Interviewer: The target is pseudouridine synthase from Vibrio, possibly a single domain of it: MKLLLVELKELLKKHALWQTQEPTASAMSSQQPFSVDTLEPHEWLQWVFIQRIESMIKMGQPLPKGFEITPYFEEVWKLRPEYQEIILVLKKLDDNAK

The starting nanobody, numbered sequentially along its chain, is: EVQLVESGGGLVQPGGSLTLSCAASGFTFSIYSMAWYRQAPGKKRELVAGISSGGSTDYMDSVKGRFTISRDNAKNSVYLQMNSLRAEDTAVYYCATTWGWSEDADASFYVQLWGQGTLVTVSS

Designer: All structures and binding outcomes here are computed predictions, not measurements.

Interviewer: Is p.Trp101Ser, in the binder's CDR3, likely to strengthen binding?

Designer: No, it is probably neutral, so the starting design remains the parent. Trp101 lies against target Lys65 and Gly66, with a backbone hydrogen bond to Lys65. Serine gives up the packing and bonds to the backbone of Gly66 instead. Some contacts elsewhere also disappear, yet the large ring seems dispensable.

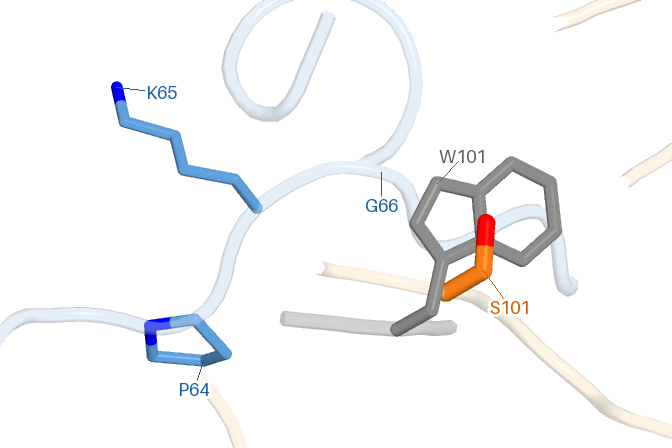
The p.Trp101Ser site, with the old side chain gray, the new one orange, and target Pro64, Lys65 and Gly66 blue. Each close-up shows one of several predicted models, with close polar atoms joined by dashes; only those that persist from model to model count as bonds in the text.

Interviewer: Does a CDR3 mutant with p.Trp99Tyr and p.Gln112Phe bind more or less avidly than the parent?

Designer: Less avidly, by prediction. In the parent, Trp99 nestles among target residues including Trp44, Phe49, Ile53, Phe67 and Ile69. Binder Gln112 rests against target Pro33 and Phe34 and hydrogen-bonds to the latter's backbone. The mutant cannot be placed reliably. Tyrosine may underfill the hydrophobic pocket, and phenylalanine lacks glutamine's bonding amide, but either edit could be responsible.

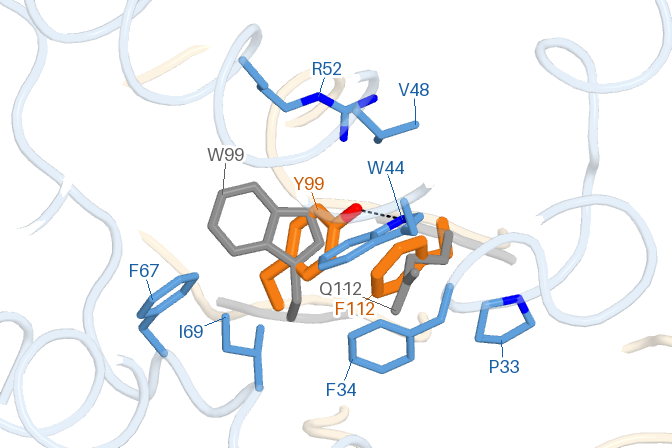
The p.Trp99Tyr and p.Gln112Phe sites with target Pro33, Phe34, Trp44, Phe67 and Ile69.

Interviewer: Do p.Ser108Asp and p.Gln112Val, both in CDR3, reduce the binder's hold?

Designer: Yes, the predicted hold is greatly reduced. Binder Ser108 only grazes target Arg52, while valine at 112 cannot make glutamine's side-chain bond to target Phe34. That loss or the added charge might matter, but there is no trustworthy bound structure to settle it.

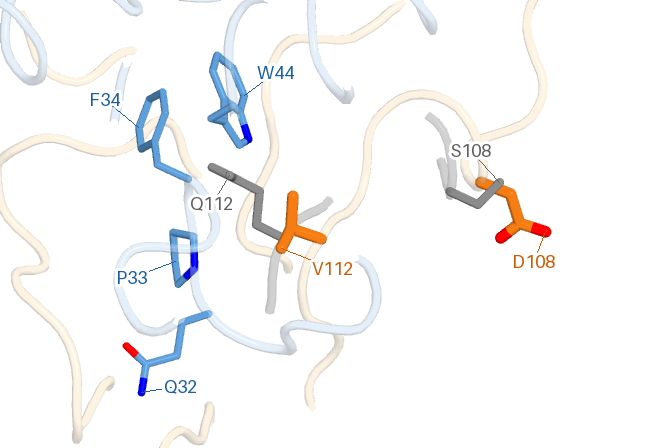
The p.Ser108Asp and p.Gln112Val sites with target Gln32, Pro33, Phe34 and Trp44.

Interviewer: Would p.Gly100Ala, in CDR3, be preferred over the parent for engaging the target?

Designer: Yes, it is predicted to bind better and becomes the parent. Glycine only skims the target loop from Pro64 to Phe67, whereas alanine settles against both those residues. Binder Ser102 also gains contact with Pro64, although binder Trp99 loses it and Gln112 loses its hydrogen bond. The added methyl plausibly fills a small gap and may stiffen CDR3.

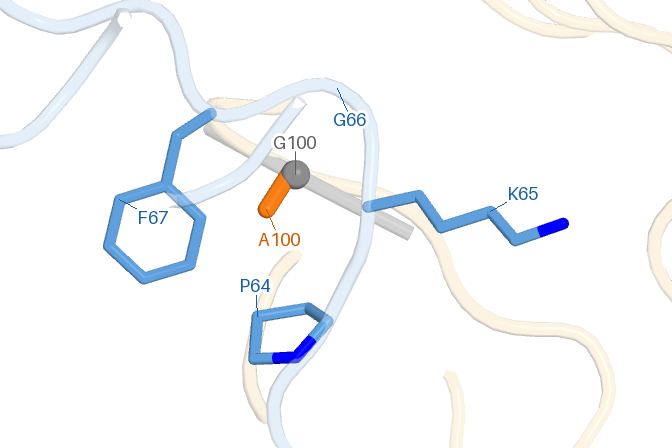
The p.Gly100Ala site with target Pro64, Lys65, Gly66 and Phe67.

Interviewer: Are p.Tyr110Leu and p.Gln112Tyr, further along CDR3, likely to strengthen binding?

Designer: No, they probably weaken it. Binder Tyr110 spans target Met56 and Pro64, but leucine only just reaches Pro64. Tyrosine at 112 keeps the contacts with target Pro33 and Phe34. Elsewhere, binder Asp58 gains a salt bridge to target Lys65, while binder Ile31 and Ala100 part from target Glu75 and Pro64, respectively. I suspect the missing ring at 110, though this pair cannot isolate it.

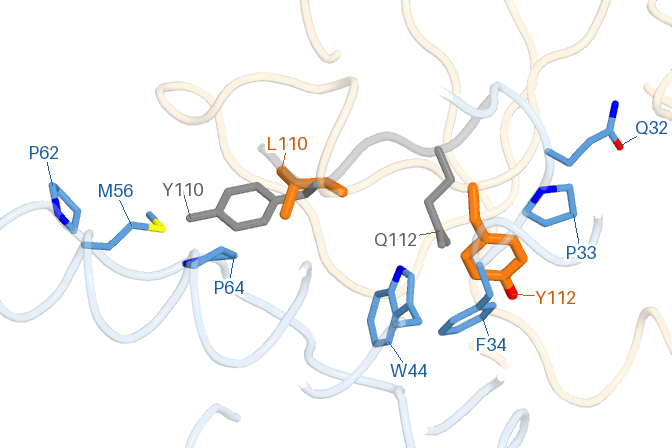
The p.Tyr110Leu and p.Gln112Tyr sites with target Pro33, Phe34, Met56 and Pro64.

Interviewer: With p.Gly54Ala in CDR2, is binding more or less avid?

Designer: About equally avid in the model, so the parent stays. Both glycine and alanine sit at the fringe of target Glu68, and binder Ile31 loses contact with target Pro71. This methyl apparently has no gap to fill.

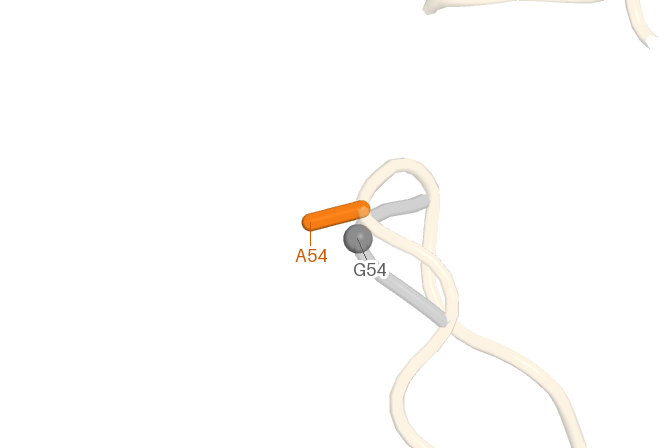
The p.Gly54Ala site, with no target residue close enough to be drawn.

Interviewer: Does p.Ser108Asn, back in CDR3, loosen the hold?

Designer: No, the predicted hold is essentially unaffected, and serine stays. Either side chain merely brushes target Arg52, which suggests a peripheral position. Binder Gln112 regains its bond to target Phe34 without a clear benefit.

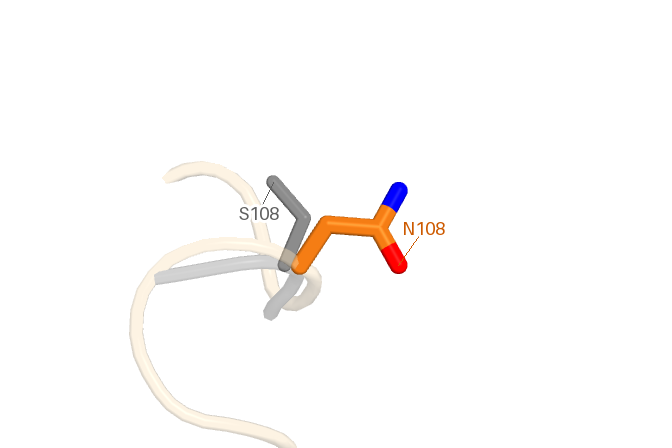
The p.Ser108Asn site, with no target residue near enough to show.

Interviewer: Does combining the reversion p.Ala100Gly with p.Tyr110Leu make the binder stick better?

Designer: No, predicted binding is far worse. The parent's Ala100 and Tyr110 together cover target Met56, Pro64 and Phe67, and neither replacement keeps a lasting contact. Binder Phe109 picks up target Arg52, but CDR1 loses contacts with target Glu68, Pro71 and Glu75. Removing both supports around Pro64 may unsettle the wider interface.

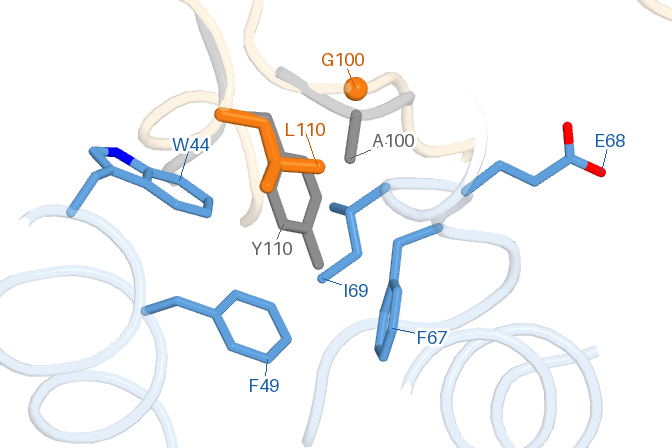
The p.Ala100Gly and p.Tyr110Leu sites, with the old binder laid onto the new pose, and target Trp44, Phe49, Phe67, Glu68 and Ile69.

Interviewer: Would the CDR3 mutant p.Trp99Arg be preferred over the parent?

Designer: No, the parent is expected to bind far better. Its Trp99 fills the target's hydrophobic pocket and pairs backbone to backbone with target Glu68. The mutant has no dependable docking position. A flexible, charged side chain is presumably a poor substitute for a broad ring among aromatic and aliphatic neighbours.

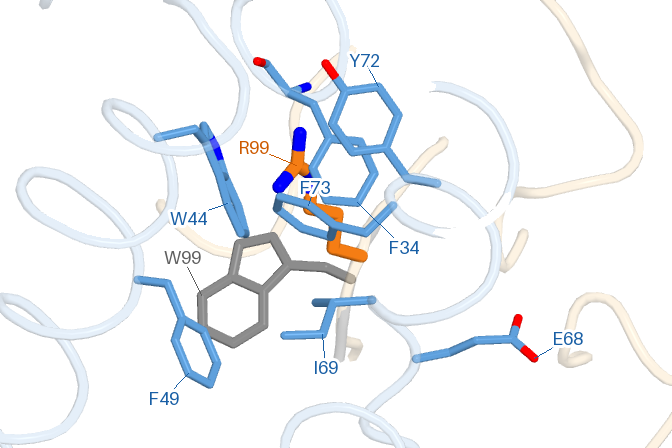
The p.Trp99Arg mutant laid onto the parent's pose, with target Trp44, Phe49, Glu68 and Ile69 among the residues drawn.

Interviewer: Are the adjacent CDR3 edits p.Phe109Tyr and p.Tyr110Phe likely to strengthen binding?

Designer: Yes, likely, and both join Ala100 in the parent. Binder residue 109 keeps its backbone hydrogen bond to target Arg52 and its contact with Met56, while residue 110 still covers target Met56 and Pro64. In effect, a hydroxyl moves between neighbouring rings. The contacts do not explain the gain or show which edit supplies it.

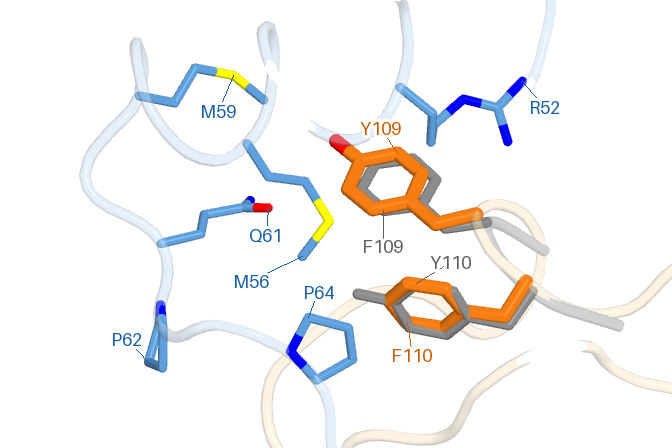
The p.Phe109Tyr and p.Tyr110Phe sites with target Arg52, Met56, Met59 and Pro64.

Interviewer: Does a mutant with p.Trp101Tyr and p.Gln112Asp, in the same loop, bind more or less avidly?

Designer: Less avidly, the model suggests. Tyrosine at 101 loses the backbone bond to target Lys65 and only skirts that loop. Aspartate at 112 keeps the parent's hydrogen bond to target Phe34 and its contact with Pro33, but no longer lies against Phe34. Either loss could matter, and new contacts from binder Ile31 to target Tyr72 and binder Trp99 to Phe34 apparently do not compensate.

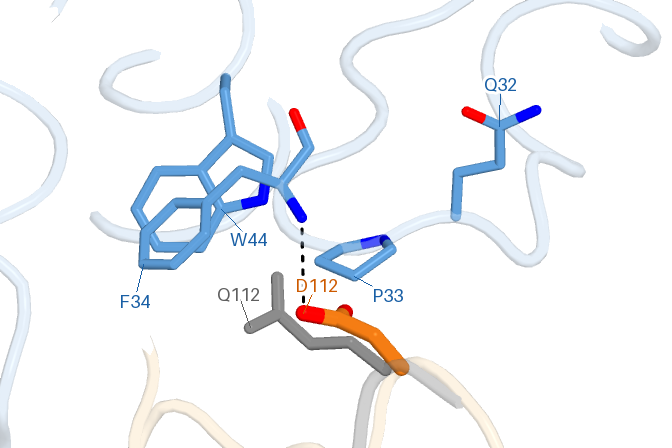
The p.Gln112Asp site with target Gln32, Pro33, Phe34 and Trp44.

Interviewer: Do p.Asp58Pro in CDR2 and p.Phe110Pro in CDR3 reduce the hold?

Designer: Yes, the computed hold is reduced. Binder Asp58 only grazes target Lys65, whereas Phe110 presses against target Met56 and Pro64. Neither proline maintains contact. Despite some gains elsewhere, binder Ser53 also loses its hydrogen bonds to target Glu68. The cause could be the missing ring or either proline's constraint on the backbone.

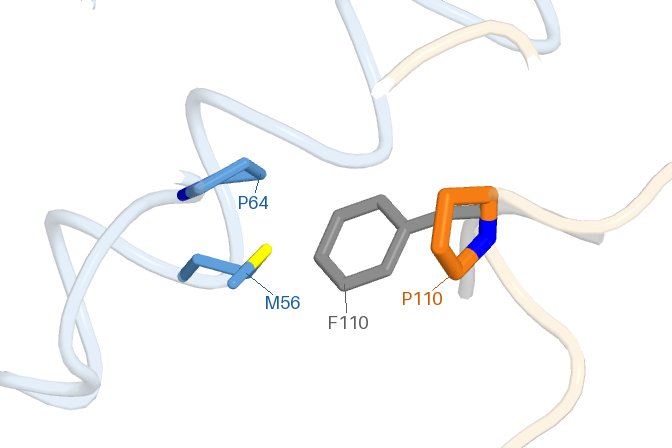
The p.Phe110Pro site with target Met56 and Pro64.

Interviewer: Do p.Ser52Asp in CDR2 and p.Thr97Val in CDR3 make the binder stick better?

Designer: Yes, predicted binding improves, and both are carried into the parent. Binder Ser52 hardly reaches target Glu68. Aspartate lies against it and forms a salt bridge with target Lys98, an attraction that may outweigh having two negative charges close together. Valine at 97 retains threonine's contact with target Pro33, offering a less polar surface to that ring. Either edit, or both, may be helping.

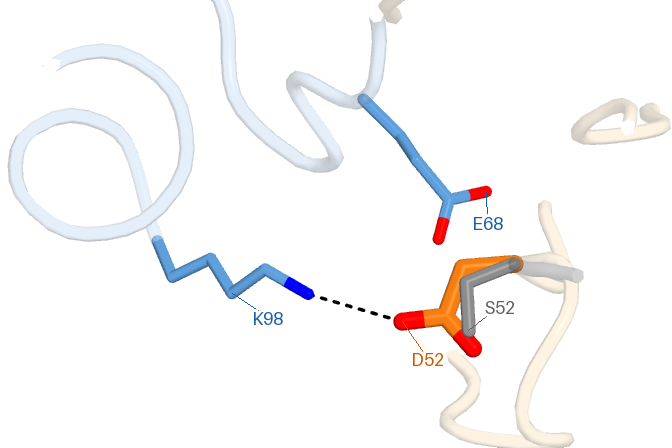
The p.Ser52Asp site with target Glu68 and Lys98.

Interviewer: Would a CDR3 mutant with p.Trp99Asp and p.Trp101Asn be preferred?

Designer: No, the parent binds far better in the predictions. These edits remove the ring in the target's hydrophobic pocket and the ring beside target Lys65 and Gly66, and no credible complex emerges. Given the single edits at these positions, I suspect mainly the charged replacement for Trp99.

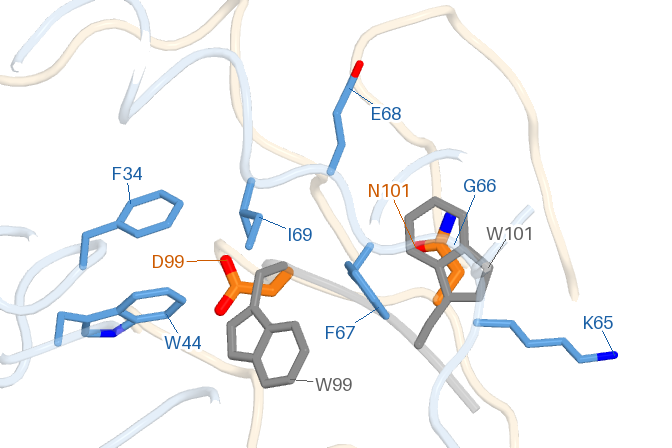
The p.Trp99Asp and p.Trp101Asn sites with target Trp44, Lys65, Gly66, Phe67 and Ile69.

Interviewer: Are p.Trp101Leu and p.Tyr109Gln, also in CDR3, likely to strengthen binding?

Designer: No, they are probably neutral, and the parent stands. Leucine loses tryptophan's packing but makes backbone bonds with both target Lys65 and Gly66. Glutamine loses contact with target Met56 while keeping the backbone bond to target Arg52, which binder Trp99 now also touches. Backbone bonding may matter more than the rings at these positions.

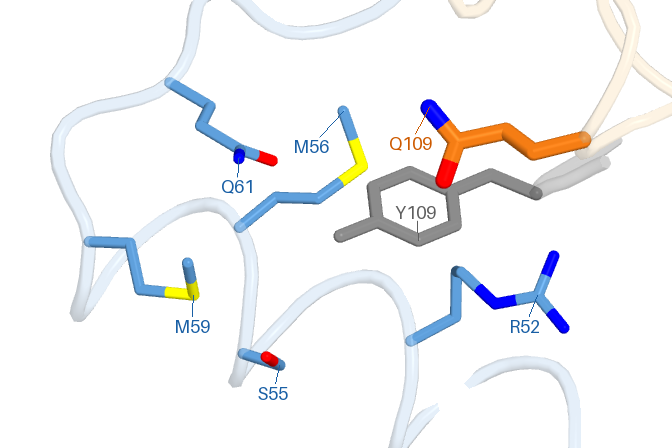
The p.Tyr109Gln site with target Arg52, Ser55, Met56, Met59 and Gln61.

Interviewer: With p.Ser33Ala in CDR1 and p.Ser108Gly in CDR3, is binding more or less avid?

Designer: It is predicted to be about equally avid, so neither edit is kept. Alanine gives up serine's hydrogen bond to target Glu68, and glycine loses a faint contact with target Arec52. That bond seems expendable, perhaps because other binder residues still engage Glu68.

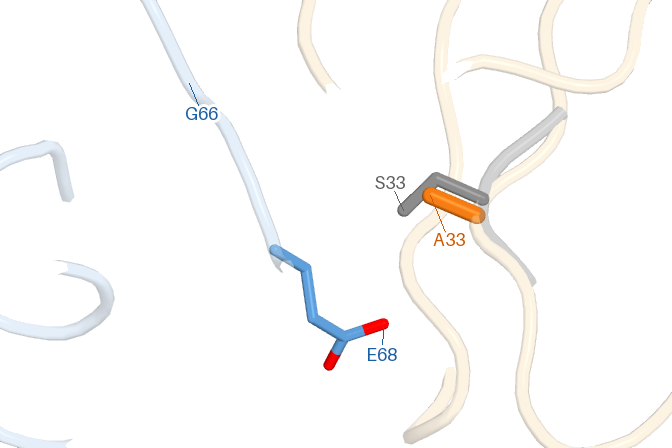
The p.Ser33Ala site with target Gly66 and Glu68.

Interviewer: Which design comes out best overall?

Designer: The one carrying p.Ser52Asp, p.Thr97Val, p.Gly100Ala, p.Phe109Tyr and p.Tyr110Phe. It is predicted to bind far better than the start, with a confidently modelled interface. Its sequence is: EVQLVESGGGLVQPGGSLTLSCAASGFTFSIYSMAWYRQAPGKKRELVAGIDSGGSTDYMDSVKGRFTISRDNAKNSVYLQMNSLRAEDTAVYYCAVTWAWSEDADASYFVQLWGQGTLVTVSS

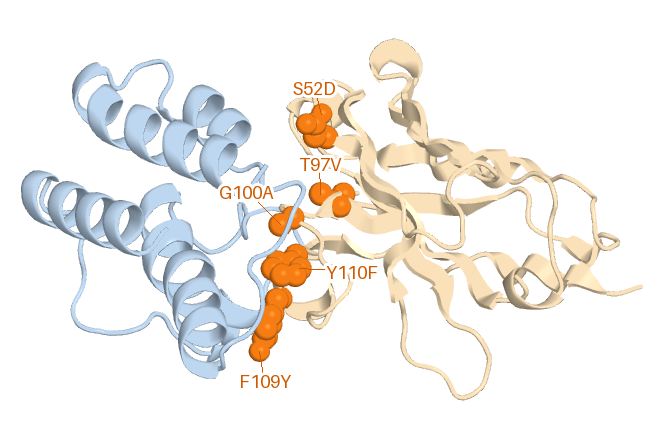
The whole final complex, with the target pale blue, the binder pale orange, and side chains that differ from the start as orange spheres.

Interviewer: What does this target want from a binder?

Designer: The predictions favor a hydrophobic CDR3 core. That means tryptophan at 99 for the target pocket of Trp44, Phe49, Ile53, Phe67 and Ile69, alanine at 100 against target Pro64 and Phe67, and probably an aromatic ring at 110 across target Met56 and Pro64. Binder Phe110 is favored together with Tyr109.

Around that core, they favor binder Asp52 near target Lys98 paired with binder Val97 against target Pro33. Glutamine is the safest choice at 112, beside target Phe34, although it is only ever replaced alongside another edit. Binder positions 101 and 109 seem to accept other side chains when their backbone bonds survive, and 33, 54 and 108 tolerate small, uncharged substitutions.

The predictions argue against putting a charge in place of Trp99, returning to glycine at 100, or, less certainly, exchanging the ring at 110 for leucine or proline.